# Side-chain swaps in a minibinder against a DUF4365 domain-containing protein

Target, from Actinomycetota: MMELLQRGYVTSVAATAGCTTEVIQNDSWGIDVQFVRPPVSATQCESMLWAQLKSTTQHTPDPQKEFFSYQFTKRQYFDHMVKYRTTGPKAVLIVMTVPQNQLEWTEVGHSGLFTKRACYWVHLEGETSEADRPTVRIPTKNIFDASALTEILDKLDRGESLRE

Starting binder, 89 residues: GKEFTVELKETLTVNGKTLEVTVPVSEKEDPDVMEKALEKVLKQLKKFVKENKTEGDDEKVLKRLIKRVIQRLWRQFMRFKKLMRELRQ

Predicted starting complex, target first:
Amino acid sequence: MMELLQRGYVTSVAATAGCTTEVIQNDSWGIDVQFVRPPVSATQCESMLWAQLKSTTQHTPDPQKEFFSYQFTKRQYFDHMVKYRTTGPKAVLIVMTVPQNQLEWTEVGHSGLFTKRACYWVHLEGETSEADRPTVRIPTKNIFDASALTEILDKLDRGESLRE
Amino acid sequence: GKEFTVELKETLTVNGKTLEVTVPVSEKEDPDVMEKALEKVLKQLKKFVKENKTEGDDEKVLKRLIKRVIQRLWRQFMRFKKLMRELRQ
């Protein structure tokens, strides 16, 4: 059920950024969704981003800390995220923090839908680990919202690294 | 059952000349094998652009055209793999 909550979150963020979301769920690649921003002119390419989606009930990151940790449950998920991709779209890990109590996942009122808590993103290309269950650090500033997705896609369109 | 195959196709046109690229894939195709196949296509596209561009052509535009061909081939591949999973369930 957390997967459905997260798909709703990222689909809503993507729509706000003018992107479609395609559910892929390819275990061989560890890719759960693809975001596509259509071109604005006939001479421009689509902008594309792949993502692995993970969720956790462990804690909400402290915004005063620069990073929080996420531990992969299986080595293969980490291995998919660190691969250099020469022809395929770049891929990011998106981790959603979720309350343990399912009834707290959403609040709805006249001002809108409030989904708890947040998705955070990181690009792990080129990282290494010898652990069977690698732990990675995710910048707490990397909240996955519409402006973040727009900036990611703009950087990729310019050929810029997401790690800068 | 039988293993399905398809040919993924795209074109690139530069100054009135067109290159058609074709990538044969099977439903059991490994994504890493697909990455290697598209690296070869990428080299082919770059060579074609170099041979057919003129001094008036914007290099950034030509790079984007190459990127579009590669992206479209990846999208065709992903759609084929999704269809095969749905048919096998």

The site on the target combined strand residues, including Glu22, Val36, Met48 and Trp50, with loops around Ile24–Trp29, Ala42–Glu46 and Lys83–Pro89. The binder faced it with two helices. All structures and outcomes here are model predictions, and none has been checked by experiment.

Each design was made from the running best and compared with it. Swaps always refer to binder residues.

## Glu35Arg and Arg75His

Glu35, in the first helix, hydrogen-bonded to the target's Thr86–Gly88 loop. Arg75, in the second, formed salt bridges with target Glu22 and Glu46 and lay against Val36 and Met48. Predicted affinity was far lower with these swaps. The model could not place the binder reliably. Reversing one charge and largely removing another plausibly disrupted both patches, though their shares could not be separated.

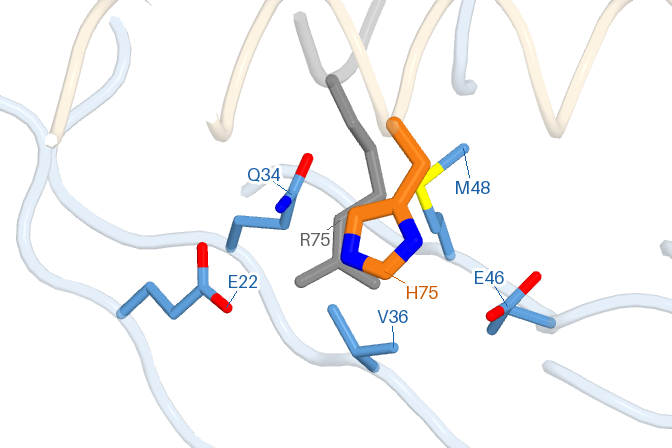
Arg75His near target Glu22, Val36, Glu46 and Met48, with the old side chain gray, the new one orange and target residues blue. Dashes in these pictures mark polar contacts in a single prediction; the text counts only contacts that most of the models share.

## Glu39Met

Glu39, in the first helix, touched and hydrogen-bonded to target Thr86. Methionine left predicted affinity essentially unchanged. It rested on Thr86 and Thr87, so added packing may have offset the lost hydrogen bonding.

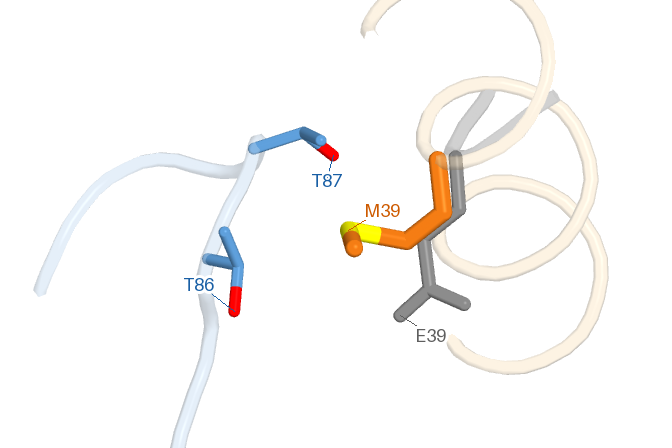
Glu39Met beside target Thr86 and Thr87.

## Gln71Ile and Trp74Tyr

In the second helix, Gln71 hydrogen-bonded to the backbone of target Glu46 and touched Met48. Trp74 sat among target Trp29, Trp50 and Thr87–Pro89, hydrogen-bonding to Thr87. The pair gave lower predicted affinity. Ile71 touched Glu46 and Met48, and Tyr74 kept the tryptophan's neighbors, but neither retained the hydrogen bonds. Binder Glu35 also lost bonds to the threonines. These combined losses may have mattered, but neither swap was isolated.

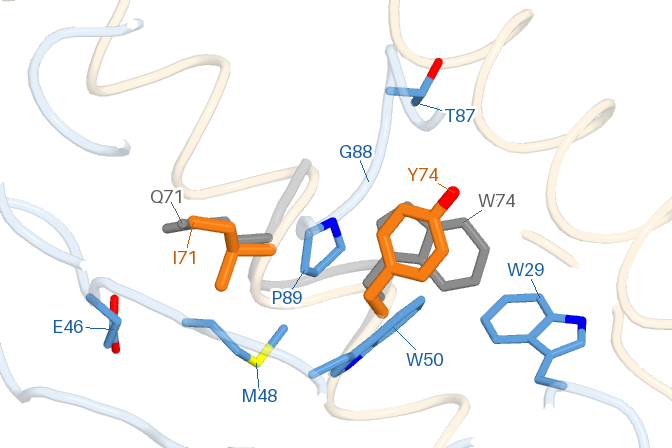
Gln71Ile and Trp74Tyr among target Trp29, Glu46, Met48, Trp50 and Thr87–Pro89.

## Arg64Val and Trp74Ala

Arg64, in the second helix, only grazed target Thr43 and Cys45, whereas Trp74 lay between the target's tryptophans and its Thr87–Pro89 loop. Predicted affinity stayed about level. Ala74 reached only Pro89, while Val64 settled against Thr43 and Cys45, and binder Glu29 and Met34 picked up target Trp29. Those gains may have compensated for the missing ring.

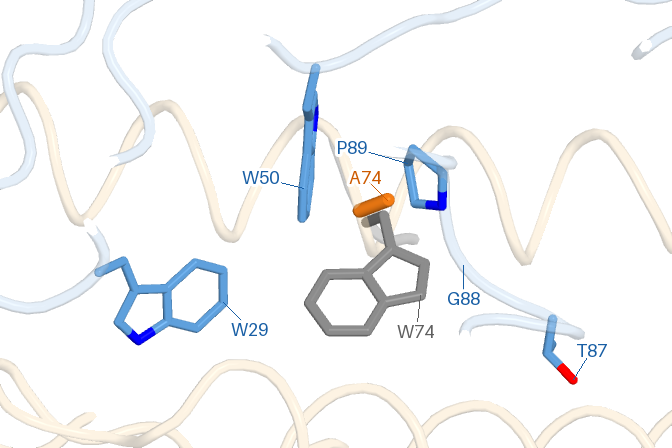
Trp74Ala facing target Trp29, Trp50 and Thr87–Pro89.

## Gln71Leu

Gln71 lay on target Met48 and bonded to the Glu46 backbone. With leucine, predicted affinity was higher, and this design became the running best. Leu71 leaned on target Pro89, while binder Arg72 replaced Arg75 as the partner of Glu46 and Arg79 paired with Glu22. A nonpolar side chain probably suited the proline ring, although the rearranged salt bridges may also have helped.

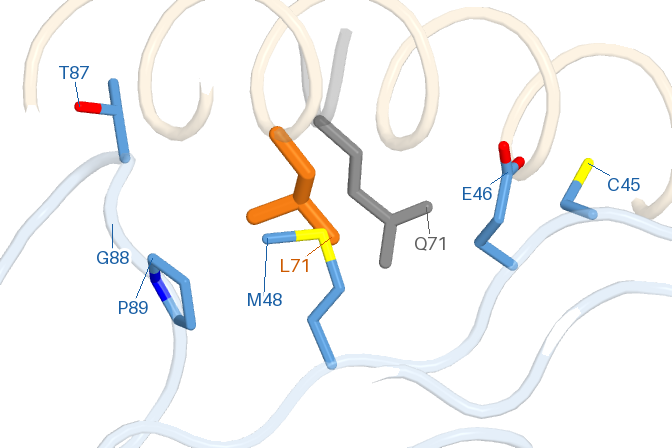
Gln71Leu near target Glu46, Met48 and Pro89.

## Arg64Asn

Arg64 had only a glancing contact with target Cys45. Asparagine raised predicted affinity and was carried forward. It merely brushed Thr43 and Cys45, so its own contacts did not explain the gain. Binder Val61 and Lys67 now rested on those residues, respectively, suggesting that a shorter side chain let the helix settle against this loop.

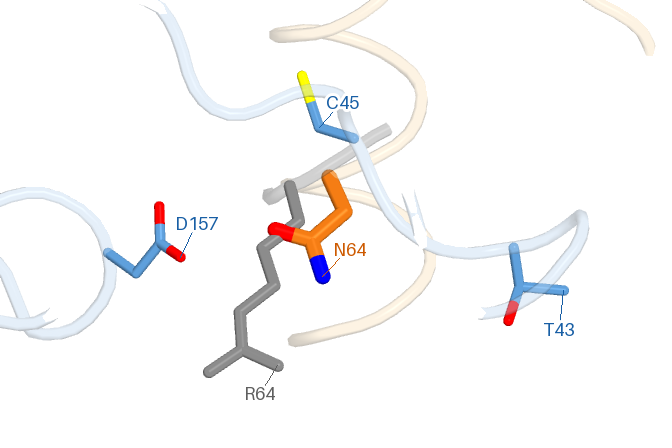
Arg64Asn near target Thr43 and Cys45.

## Leu38Ala and Leu71Phe

Leu38, in the first helix, touched target Thr87, and Leu71 now contacted both Met48 and Pro89. There was little change in predicted affinity. Ala38 still reached Thr87, and Phe71 added Cys45 and Gly88, but binder Glu39 and Trp74 lost packing against the threonines. Gains and losses may have canceled.

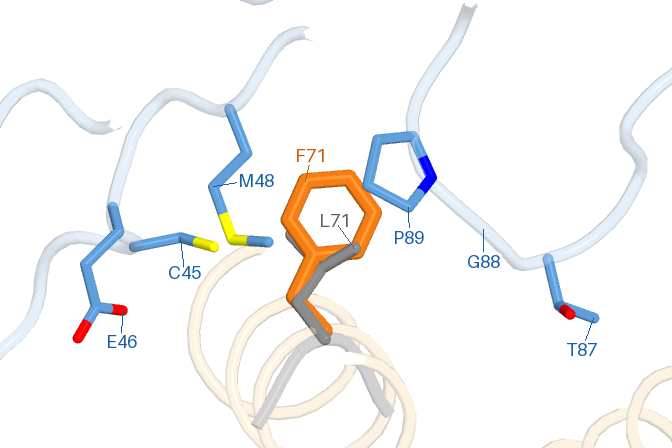
Leu71Phe among target Cys45, Met48, Gly88 and Pro89.

## Glu35Asp

Glu35 hydrogen-bonded to the backbones and side chains of target Thr86 and Thr87. Shortening it made no clear difference to predicted affinity. Aspartate still bonded to both backbones and the Thr87 side chain, so either carboxylate seemed able to serve this loop.

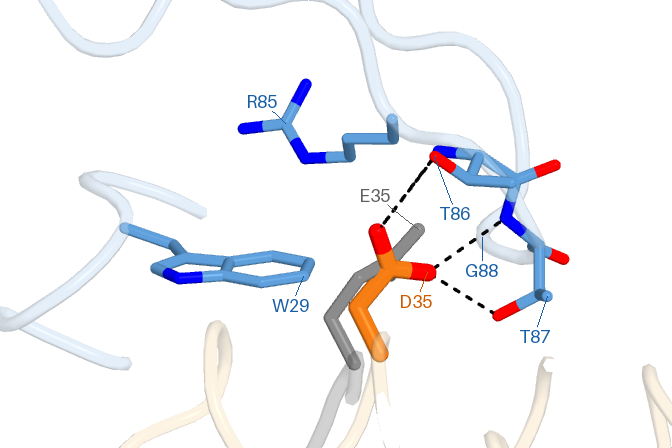
Glu35Asp beside target Arg85–Gly88.

## Arg72Ser

Arg72, in the second helix, formed a salt bridge with target Glu46. Predicted affinity was lower with serine. The short, neutral side chain made no lasting target contact, and the missing charge pair was the likely cost. A new salt bridge from binder Lys67 to target Asp157 did not make up for it.

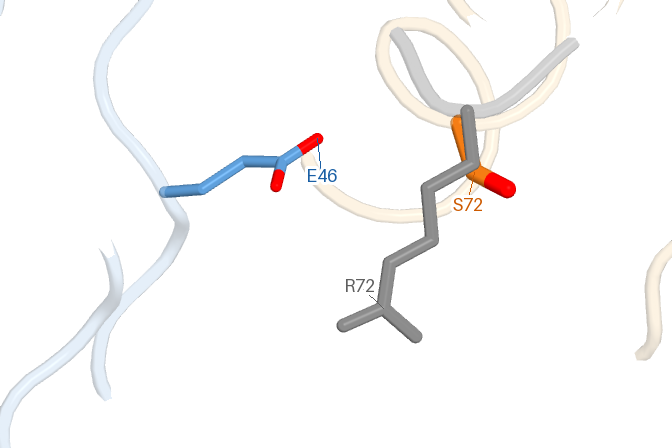
Arg72Ser opposite target Glu46.

## Lys67Tyr and Met78Phe

In the second helix, Lys67 rested on target Cys45, and Met78 nestled among Ile24, Asn26, Trp29 and Trp50. Together, the swaps lowered predicted affinity. Tyr67 hardly reached Cys45, Phe78 lost Asn26, and binder Glu35 gave up hydrogen bonds to the threonine loop. Rigid rings may have fitted less well than flexible chains, though either swap could have been responsible.

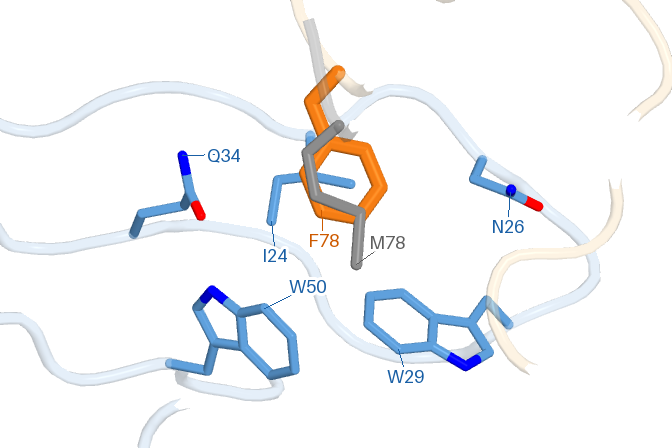
Met78Phe among target Ile24, Asn26, Trp29 and Trp50.

## Lys81Met and Lys82Gln

Late in the second helix, Lys81 skimmed target Asn26, while Lys82 touched Val23 and bonded to its backbone. Predicted affinity was much the same. Met81 remained peripheral, and Gln82 contacted Val23 and Ile24 and hydrogen-bonded to Gln25. Neither positive charge appeared necessary.

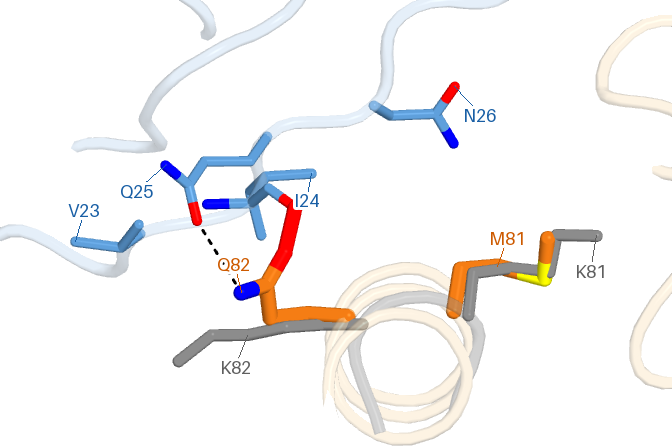
Lys81Met and Lys82Gln along target Val23–Asn26.

## Lys67Asp

Lys67 lay against target Cys45. The design with aspartate had lower predicted affinity. Asp67 scarcely touched Cys45, probably because it was too short, and its negative charge may have been unwelcome near target Asp157.

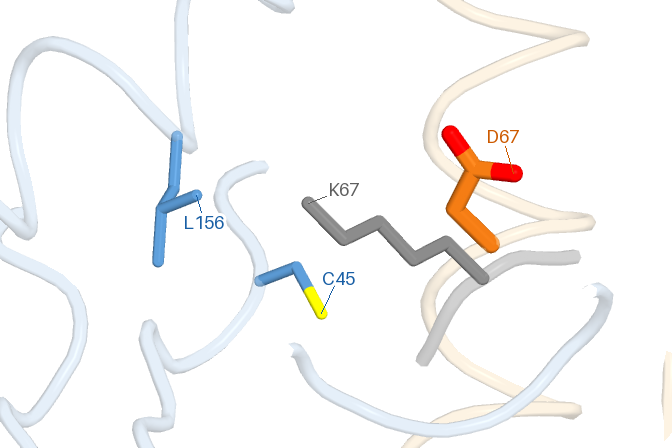
Lys67Asp near target Cys45 and Leu156.

## Pro31Leu and Lys82Tyr

Pro31, early in the first helix, touched target Ser28 and Trp29, and Lys82 contacted Val23 and its backbone. Predicted affinity came out higher, making this the running best. Leu31 reached both Trp29 and Trp50, Tyr82 lay along Val23, Ile24 and Gln25, and binder Glu35 gained a salt bridge with target Lys83. Broader nonpolar coverage was a plausible cause, but the credit could not be assigned to either swap alone.

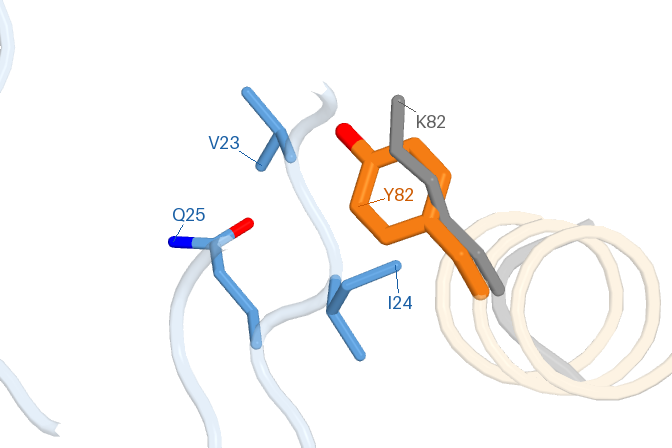
Lys82Tyr beside target Val23, Ile24 and Gln25.

## Asp30Glu

Asp30, in the loop before the first helix, touched target Trp29. Predicted affinity held steady with glutamate. It kept the same contact and charge, and the extra length apparently offered nothing.

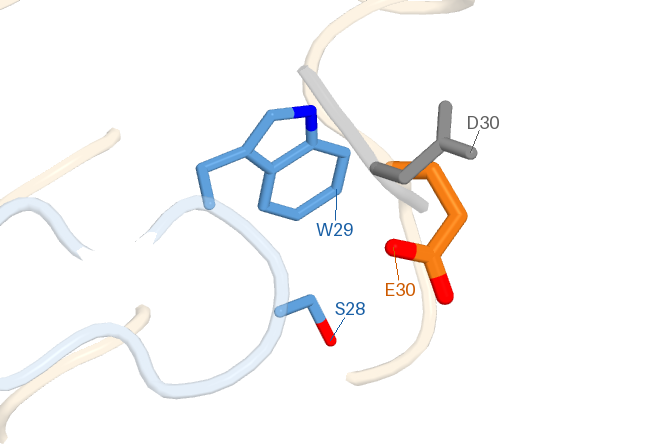
Asp30Glu near target Ser28 and Trp29.

## Lys50Glu

Lys50, in the first helix, had no persistent contact with the target. Reversing its charge left predicted affinity about where it was. Glu50 also stayed clear of the target, which probably explained the tolerance.

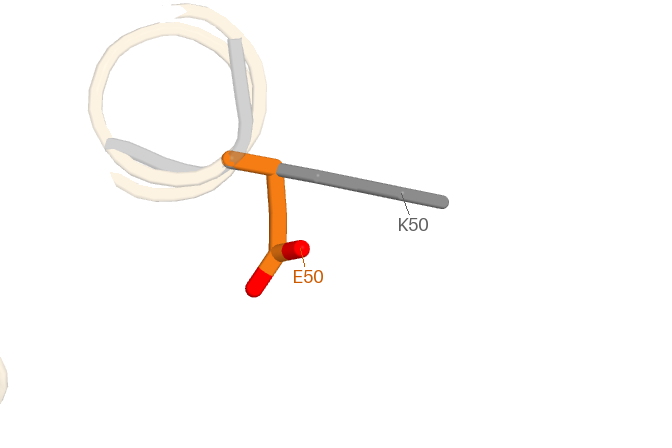
Lys50Glu, with no target residue close enough to draw.

## Arg75Leu

Arg75 stretched across target Val36 and Met48 and formed a salt bridge with Glu22. Predicted affinity was far lower with leucine, which kept only Met48. The position seemed to need both a long chain to cover the strands and a positive tip to meet Glu22. Histidine's poor fit to that description may also have contributed to the earlier double swap's result.

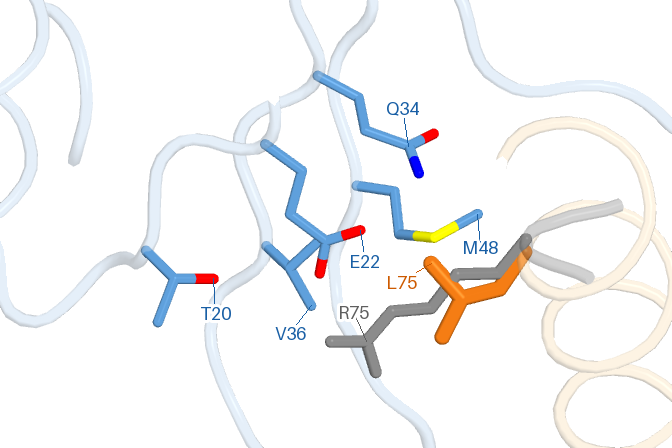
Arg75Leu facing target Glu22, Val36 and Met48.

## Arg85Lys

Arg85, near the end of the second helix, touched target Gln25 and bonded to its backbone. Lysine gave similar predicted affinity. It preserved both interactions and added a salt bridge with Asp27, perhaps too exposed to solvent to contribute much.

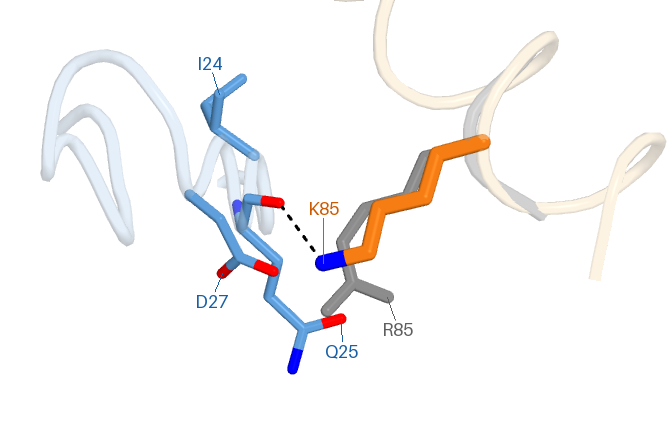
Arg85Lys near target Gln25 and Asp27.

## Lys67Arg

Lys67 still rested on target Cys45. Predicted affinity was effectively unchanged by arginine. Arg67 kept that contact and bonded to the Thr87 backbone, while binder Trp74 lost its bond to the same backbone. With aspartate and tyrosine in mind, this suggested a preference for a long, positive side chain.

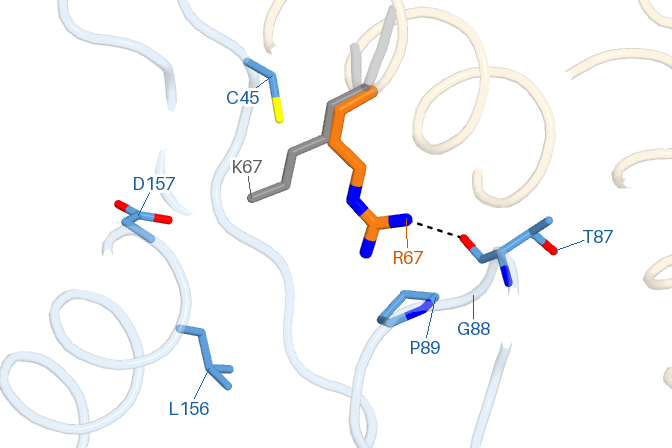
Lys67Arg near target Cys45, Thr87 and Asp157.

## The final design

The best design overall carried Pro31Leu, Arg64Asn, Gln71Leu and Lys82Tyr. Its predicted affinity was far higher than the starting binder's, and its interface was modelled with confidence.

Final binder: GKEFTVELKETLTVNGKTLEVTVPVSEKEDLDVMEKALEKVLKQLKKFVKENKTEGDDEKVLKNLIKRVILRLWRQFMRFKYLMRELRQ

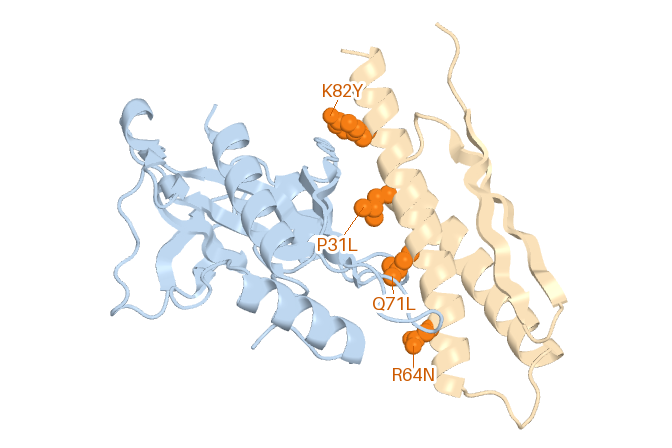
The final complex, with the target pale blue, the binder pale orange and the side chains that differ from the start as orange spheres.

## What this target wants from a binder

The predictions favored long, positive side chains on the second helix: above all Arg75, spanning target Val36 and Met48 to reach Glu22, then Arg72 opposite Glu46, and lysine or arginine at 67 against Cys45.

They also favored leucine at binder position 71 against target Pro89, asparagine over arginine at 64, and the combination of Leu31 on the target's tryptophans with Tyr82 along Val23–Gln25. Either acid at 35 suited the threonine loop. Binder Met78 and Trp74 covered the area around target Trp50, although Trp74 could be replaced by alanine alongside Arg64Val without a clear predicted loss. Positions 30, 39, 50, 81 and 85 tolerated the swaps tried.

The predictions argued against shortening and neutralizing Arg75 or Arg72, and against aspartate at 67. They also disfavored Glu35Arg with Arg75His, Gln71Ile with Trp74Tyr, and Lys67Tyr with Met78Phe, each assessed only as a pair.